# Reading a minibinder interface on a phage tail assembly chaperone

The target is a phage tail tube assembly chaperone from Lactobacillaceae. Its binding site is mostly helical and mixes aromatic and aliphatic side chains with polar and acidic ones.

Target sequence: MADIKYKIDGVMTKLATFKQSFRNQKKAFAYQASIADLESTMDELSDKEQILMYSSVGDKQIDFLADILKLDDDQKDKLEDLSFEEISEHVNYIVERIMGKTDKEIKEDAEKAEQEESGLTEQ

Starting minibinder, 73 residues: SMLEEMAEVAVRQAEFIERFLERARSGSERARRFARALLRDALRLASIAERYMDEEQRRRFREALRRVRRYLR

Predicted starting complex, target first:
Amino acid sequence: MADIKYKIDGVMTKLATFKQSFRNQKKAFAYQASIADLESTMDELSDKEQILMYSSVGDKQIDFLADILKLDDDQKDKLEDLSFEEISEHVNYIVERIMGKTDKEIKEDAEKAEQEESGLTEQ
Amino acid sequence: SMLEEMAEVAVRQAEFIERFLERARSGSERARRFARALLRDALRLASIAERYMDEEQRRRFREALRRVRRYLR
Repeated sequence: MADIKYKIDGVMTKLATFKQSFRNQKKAFAYQASIADLESTMDELSDKEQILMYSSVGDKQIDFLADILKLDDDQKDKLEDLSFEEISEHVNYIVERIMGKTDKEIKEDAEKAEQEESGLTEQ
Repeated sequence: SMLEEMAEVAVRQAEFIERFLERARSGSERARRFARALLRDALRLASIAERYMDEEQRRRFREALRRVRRYLR
């Protein structure tokens, strides 16, 4: 399936459409790599630096969503009213669909990830 | 390939969360919530890239997760 439809409640009034395209896969990878690259910038995490880290990750997530869903500036502002957890869940869903997972696979993998979070032993 | 690179990215994401918790103030509720949300993200990314992880990457990933869980207990 080439087209995926998605709407973020409270941010959008109409469904956005995006593709499982190589272009979008490169964007999803670039986003994921940018999060991983933050590790190399970590020296000290004062309260101020923690807040800046929260903002940095949130800004990357919002930029990714806006790029894939073609959000305008008003819609980006509405995204900032959502919790970090809500934004992260939208990002995760979109990344997984871009990479080819179906809704069924996403549900199954979410259940597996929850088990691993709870402390499943190493093989 | 992109999938092989995703395997390394998944490992580094787990290591980012570990490093963040190590450097953040102990007991911070905000830091823990941030880390838990990113942990879910890292686990989902790993499910995509798991079959492309080599032995060293798998060891690094599992060790990072173990330390993150200890911080988040």

Nothing here was measured in an experiment: all structures and binding effects are computational predictions. Each candidate is made from the best design so far, called the reference, and compared with it.

At the start, binder helix 1 runs along the target from F22 to Y54. Helix 2 meets target Y54, F84 and a stretch extending to E117, while helix 3 touches target E116.

## Helices 1 and 2 around target Y54 and F84

Is F20N a predicted gain, loss or wash?

A loss, so the starting design remains the reference. Binder F20 lies against target M42, L45, M53 and Y54, whereas the asparagine variant cannot be placed reliably. A small polar amide is probably a poor substitute for a ring on this hydrophobic patch.

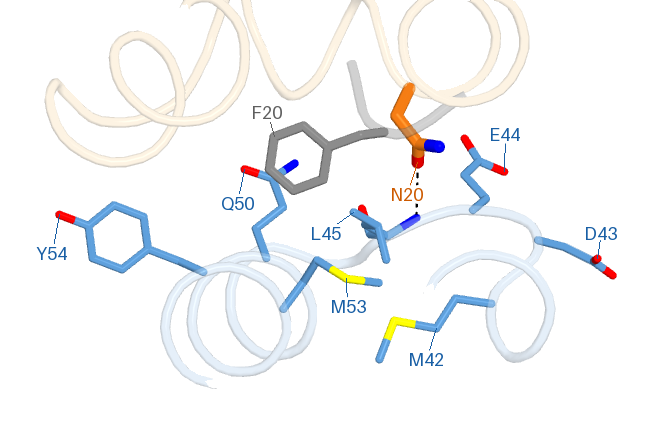
F20N near target M42, L45, M53 and Y54, with the old side chain gray, the new one orange and target residues blue. Only one of the repeated predictions is pictured each time, with dashes for its possible hydrogen bonds; the discussion ignores those that don't recur across predictions.

Does L38M gain or lose predicted affinity compared with the reference?

It gains a great deal and becomes the reference. Binder L38 touches target F84, and methionine reaches V57 as well. Its longer, flexible chain may fill the space between them better. Nearby, binder R36 meets target E117, and binder R44 adds a salt bridge to target E96 and contact with A113, although binder D41 stops packing against target N92.

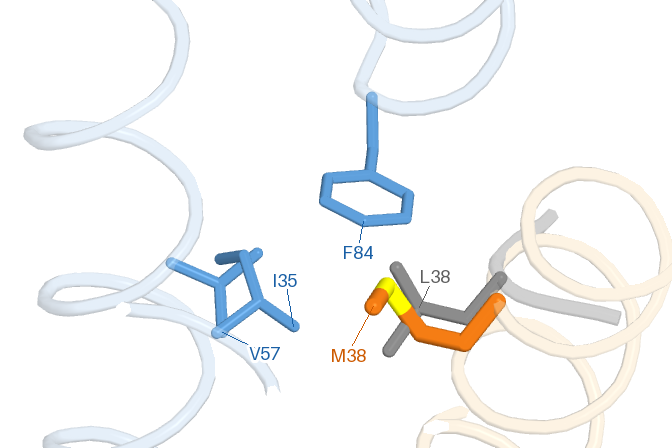
L38M beside target I35, V57 and F84.

Before D41Q goes on an order sheet, is it expected to hurt binding?

No, it is predicted to help, and it joins L38M in the reference. Binder D41 hydrogen-bonds to target N92. Glutamine bonds to target Y31, S88 and N92 and rests against Y31 and N92, plausibly because its longer, neutral side chain can both donate and accept hydrogen bonds. Binder F16 and M38 also pick up contact with target I35.

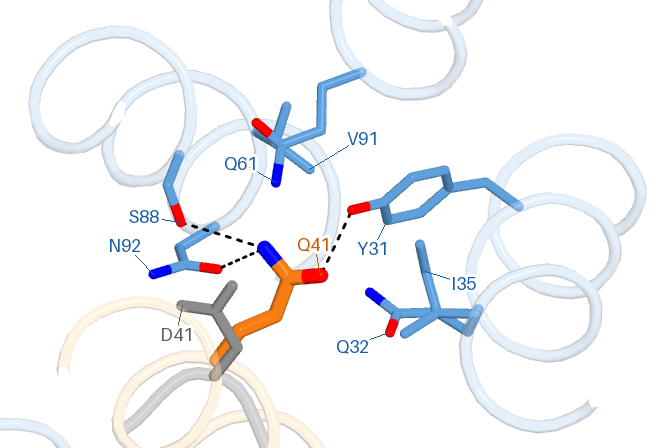
D41Q among target Y31, Q32, S88 and N92.

## The edges, at target L45 and E116

A quick check on R23K: gain, loss or wash in the prediction?

A wash, and the reference stands. Binder R23 leans on target M42 and L45 and hydrogen-bonds to the D43 backbone. Lysine gives up that bond but lies along target M42 through L45, suggesting that either long, basic side chain serves.

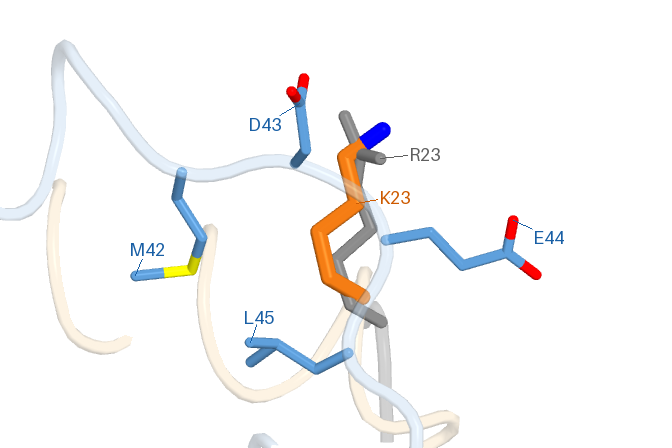
R23K beside target M42, D43, E44 and L45.

Does the R69E variant gain or lose modelled affinity?

Neither, so it is not kept. Binder R69 touches target E116 and G119 and bonds to the E116 backbone, while glutamate finds no lasting partner. Binder R19 also loses its bond to the target M42 backbone. These contacts appear to contribute little.

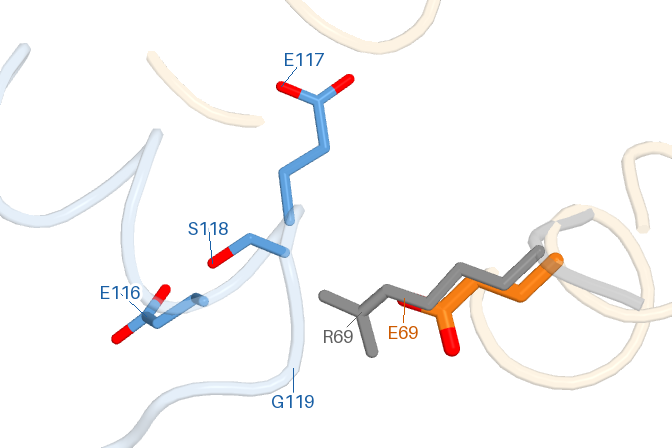
R69E near target E116, E117 and G119.

## The surface around target I35

Would ordering F16P mean accepting weaker predicted binding?

Yes, far weaker, and the mutation is dropped. Binder F16 nestles among target I35, L38, E39, M42 and M53, but proline only grazes E39, S40 and D43. The binder shifts, and its M2 and V9 lose contacts even as its R19 and F20 find new ones. Proline removes the ring and may also distort helix 1.

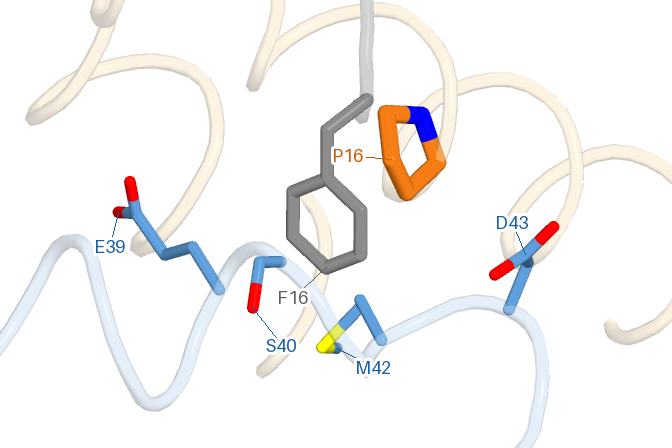
F16P near target E39, S40, M42 and D43, with the old binder laid onto the new pose.

Does M38F compute as a gain, a loss or a wash?

A large loss, so methionine stays. Both side chains touch target I35, V57 and F84, so their partners alone do not explain the result. Binder F16 does lose contact with target I35, and the rigid ring may crowd a space that suits a flexible chain.

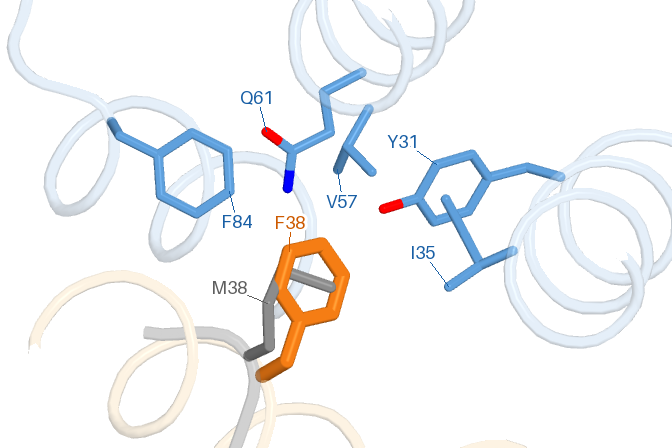
M38F among target Y31, I35, V57 and F84.

Is Q13T expected to raise or lower affinity relative to the reference?

It lowers predicted affinity and is set aside. Binder Q13 hydrogen-bonds to both the side chain and backbone of target Q32 and sits against I35 and A36. Threonine merely brushes these residues, probably being too short to make the bonds. Binder M38 also loses target I35.

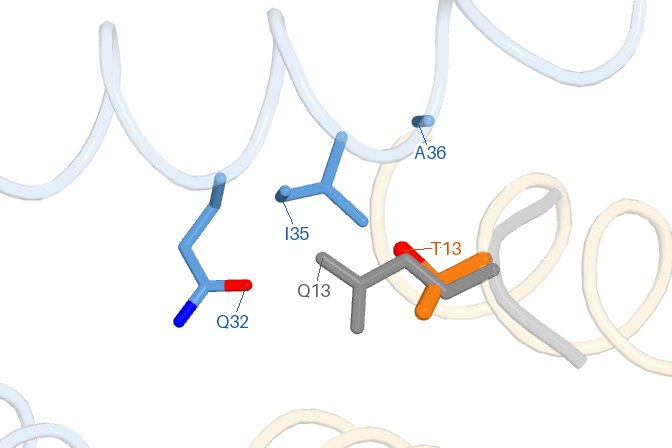
Q13T beside target Q32, I35 and A36.

## Both ends of helix 1

Before L3W+M6L+R19K+R23K is ordered, does the prediction say it hurts binding?

No, predicted binding improves, and all four mutations enter the reference. Binder W3 settles on target M99, which L3 hardly reached. Binder L6 keeps target F29 but gives up M99.

Binder K19 loses arginine's salt bridge to target E39 and bonds to that residue's backbone instead, while keeping the bond to the M42 backbone. Binder K23 stays against target M42 and L45 without the D43 bond. Elsewhere, binder Q41 gains a hydrogen bond to target Q32. The broad tryptophan ring may help, but no single mutation can be credited, and R23K alone was neutral.

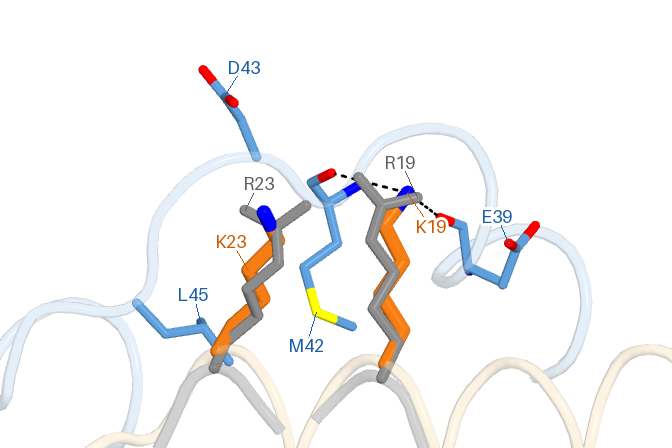
R19K+R23K beside target E39, M42, D43 and L45.

## A binder loop and the flank of helix 2

Gain, loss or wash: what is predicted for binder M53F?

A wash, leaving the reference unchanged. Neither side chain makes lasting contact with the target from this loop position, which probably explains the indifference.

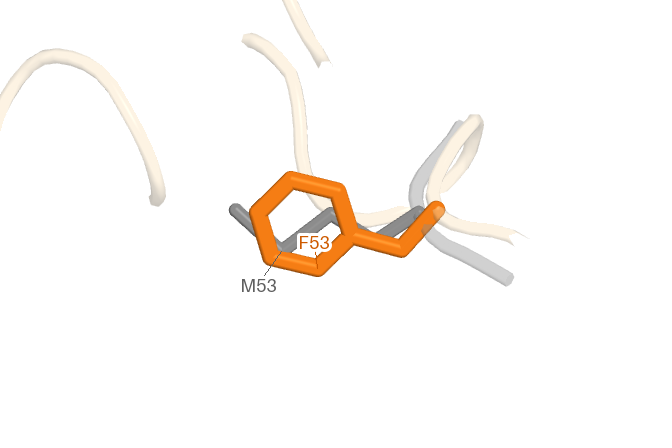
Binder M53F, with no target residue close enough to be drawn.

Does L43K gain or lose computed affinity?

Neither, and leucine stays. Binder L43 touches target A113, whereas lysine forms a salt bridge with E117. Binder S47 meanwhile loses its hydrogen bond to target D109. The changes may cancel, or the new charge pair may be worth little in water.

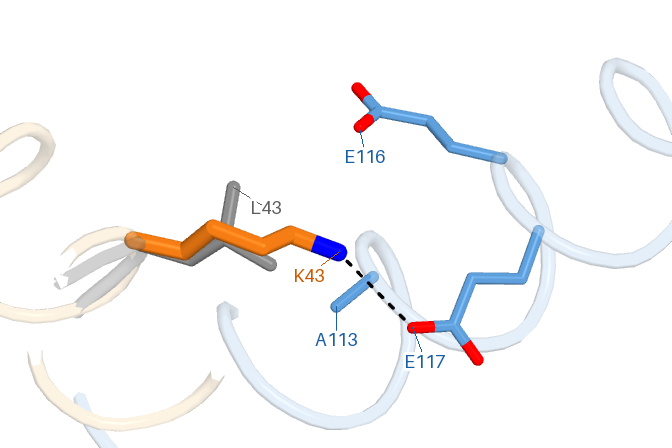
L43K near target A113, E116 and E117.

## Across the binding face

If F20E+A31I+A37S+L45V went on order, would binding be expected to suffer?

Yes, severely, and the candidate is discarded. In the reference, binder F20 covers its hydrophobic patch, the binder A31 backbone bonds to target Y54, and binder A37 and L45 touch target F84 and Q32, respectively. The variant has no reliable placement, so its contacts are unknown. A charge at binder position 20 is a plausible cause, consistent with F20N, but the other mutations may contribute.

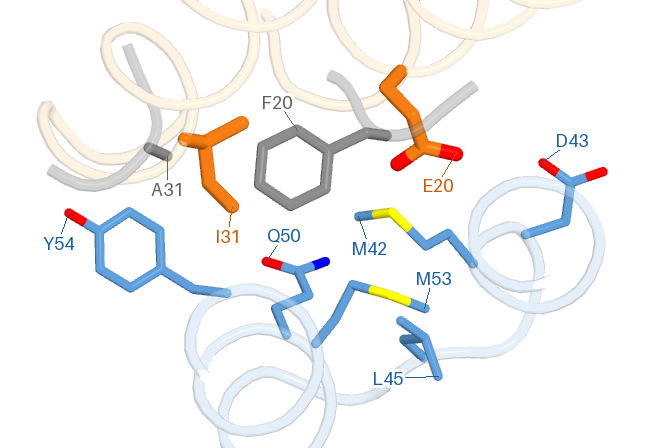
F20E+A31I near target M42, L45, M53 and Y54.

Is L6M+R12Y+L65F+R69D a modelled gain, loss or wash?

A large loss, so none is kept. Binder Y12 trades arginine's salt bridge with target D37 for contact with E39 and S40, including a bond to the S40 backbone. Binder M6 regains target M99, binder D69 lets go of target L120, and binder position 65 still has no steady partner. Despite some gains farther along helix 1, binder M2 loses target F22, and binder V9 loses target F29 and A33. The salt bridge may help seat this helix, though it is not tested alone.

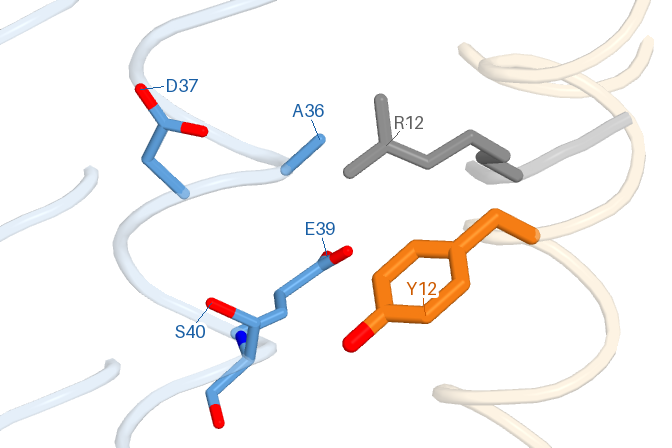
R12Y beside target A36, D37, E39 and S40.

Compared with the reference, does L6Y+E15H+R30F+R44N gain or lose predicted affinity?

It loses heavily, and the reference holds. Binder R44 forms salt bridges with target E89 and E96, while the short, neutral asparagine only touches and hydrogen-bonds to E96. Binder Y6 adds target M99, binder H15 packs against target E39, and binder F30 keeps target Y54. Lost charge pairing is a reasonable suspect, but binder M2 and F20 also shed contacts, and the causes cannot be separated.

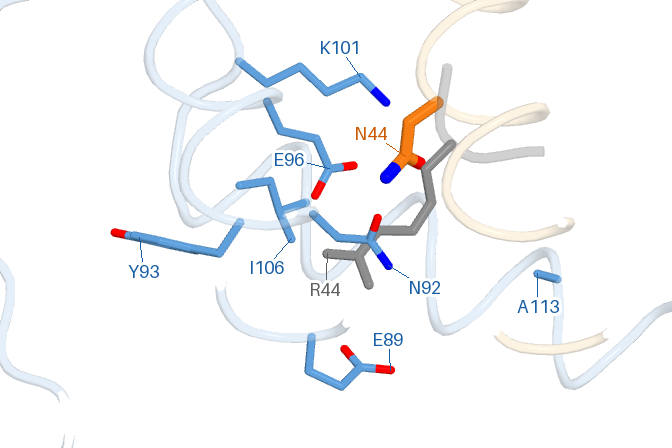
R44N among target E89, N92, Y93 and E96.

Before ordering F16Y+L43I+L45I+I48V, should one expect it to hurt binding?

Yes, predicted binding falls sharply, and the set is not adopted. Binder Y16 retains target E39 and M53 but loses I35, L38 and M42, perhaps because its hydroxyl fits poorly among nonpolar groups. Binder I43 only skims target A113 and E116, binder I45 adds target V95, and binder V48 loses target E96. Binder M2, V9 and R12 lose contacts too, and tyrosine need not be solely responsible.

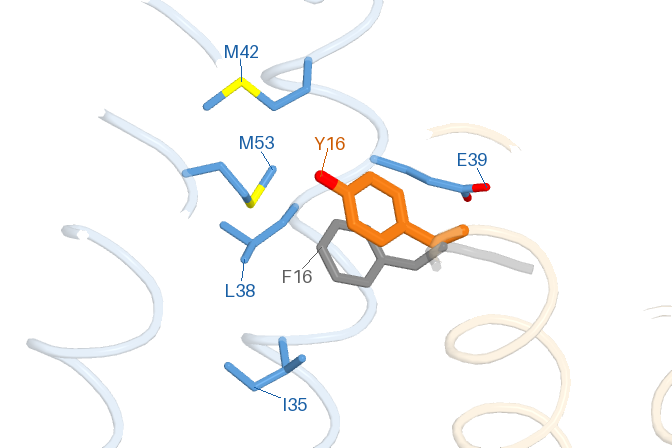
F16Y among target I35, L38, E39, M42 and M53.

A quick check on L6V+R33M+F34G+Q41F: predicted gain, loss or wash?

A large loss, and the reference is retained. No dependable bound arrangement emerges. In the reference, binder L6 touches target F29, binder R33 pairs with target E85, binder F34 sits among target M53, Y54, V57 and F84, and binder Q41 bonds to target Y31 and Q32. Removing a charge, a ring and a hydrogen-bonding amide together probably strips helix 2 of much of its grip, and glycine may loosen the helix itself.

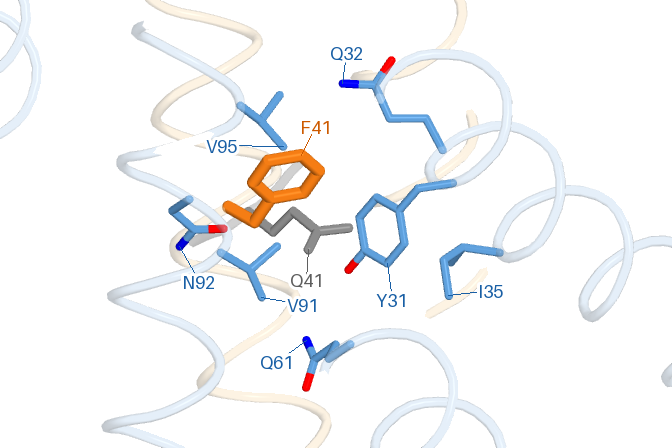
Q41F among target Y31, Q32, I35 and N92.

Does V9D+R33I+F34V+R69N gain or lose affinity in the computation?

It loses a great deal and is not carried forward. Binder V9 rests on target F29, Q32 and A33, where aspartate holds no stable contact. Binder I33 touches target E85 without the salt bridge, binder V34 keeps target Y54 and F84 but loses M53 and V57, and binder N69 leaves target L120. Reduced nonpolar packing at binder positions 9 and 34 is a likely contributor, though neither is isolated.

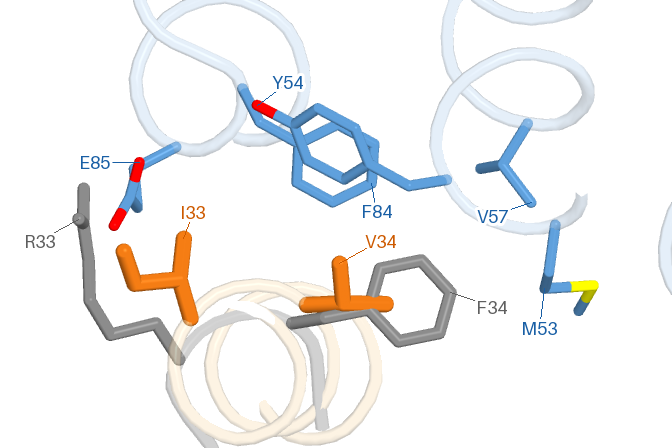
F34V+R33I near target M53, Y54, V57, F84 and E85.

## The whole interface

The best design carries L3W+M6L+R19K+R23K+L38M+D41Q. It is predicted to bind far better than the start, and its interface is modelled with confidence.

Final sequence: SMWEELAEVAVRQAEFIEKFLEKARSGSERARRFARAMLRQALRLASIAERYMDEEQRRRFREALRRVRRYLR

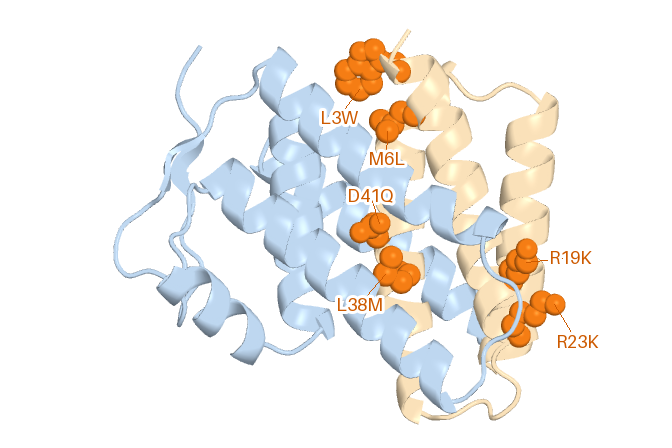
The final complex, with the target pale blue, the binder pale orange and side chains that differ from the start as orange spheres.

The predictions favor a hydrophobic center with well-fitted side chains. Single mutations support phenylalanine at binder positions 16 and 20, against target M42 and M53, and methionine over leucine or phenylalanine at binder position 38, among target I35, V57 and F84. They also favor glutamine at binder positions 13 and 41, long enough to hydrogen-bond around target Y31 and Q32.

Less directly, combined mutations favor binder V9 and F34 for nonpolar packing, arginines at binder positions 12, 33 and 44 opposite target D37, E85, E89 and E96, and binder W3, L6, K19 and K23 as a group. Binder positions 23, 43, 53 and 69 tolerate the single substitutions tried. The predictions argue against proline at binder position 16, polar or charged groups on the hydrophobic patches, a rigid ring at position 38, and shortening side chains that must reach a polar partner.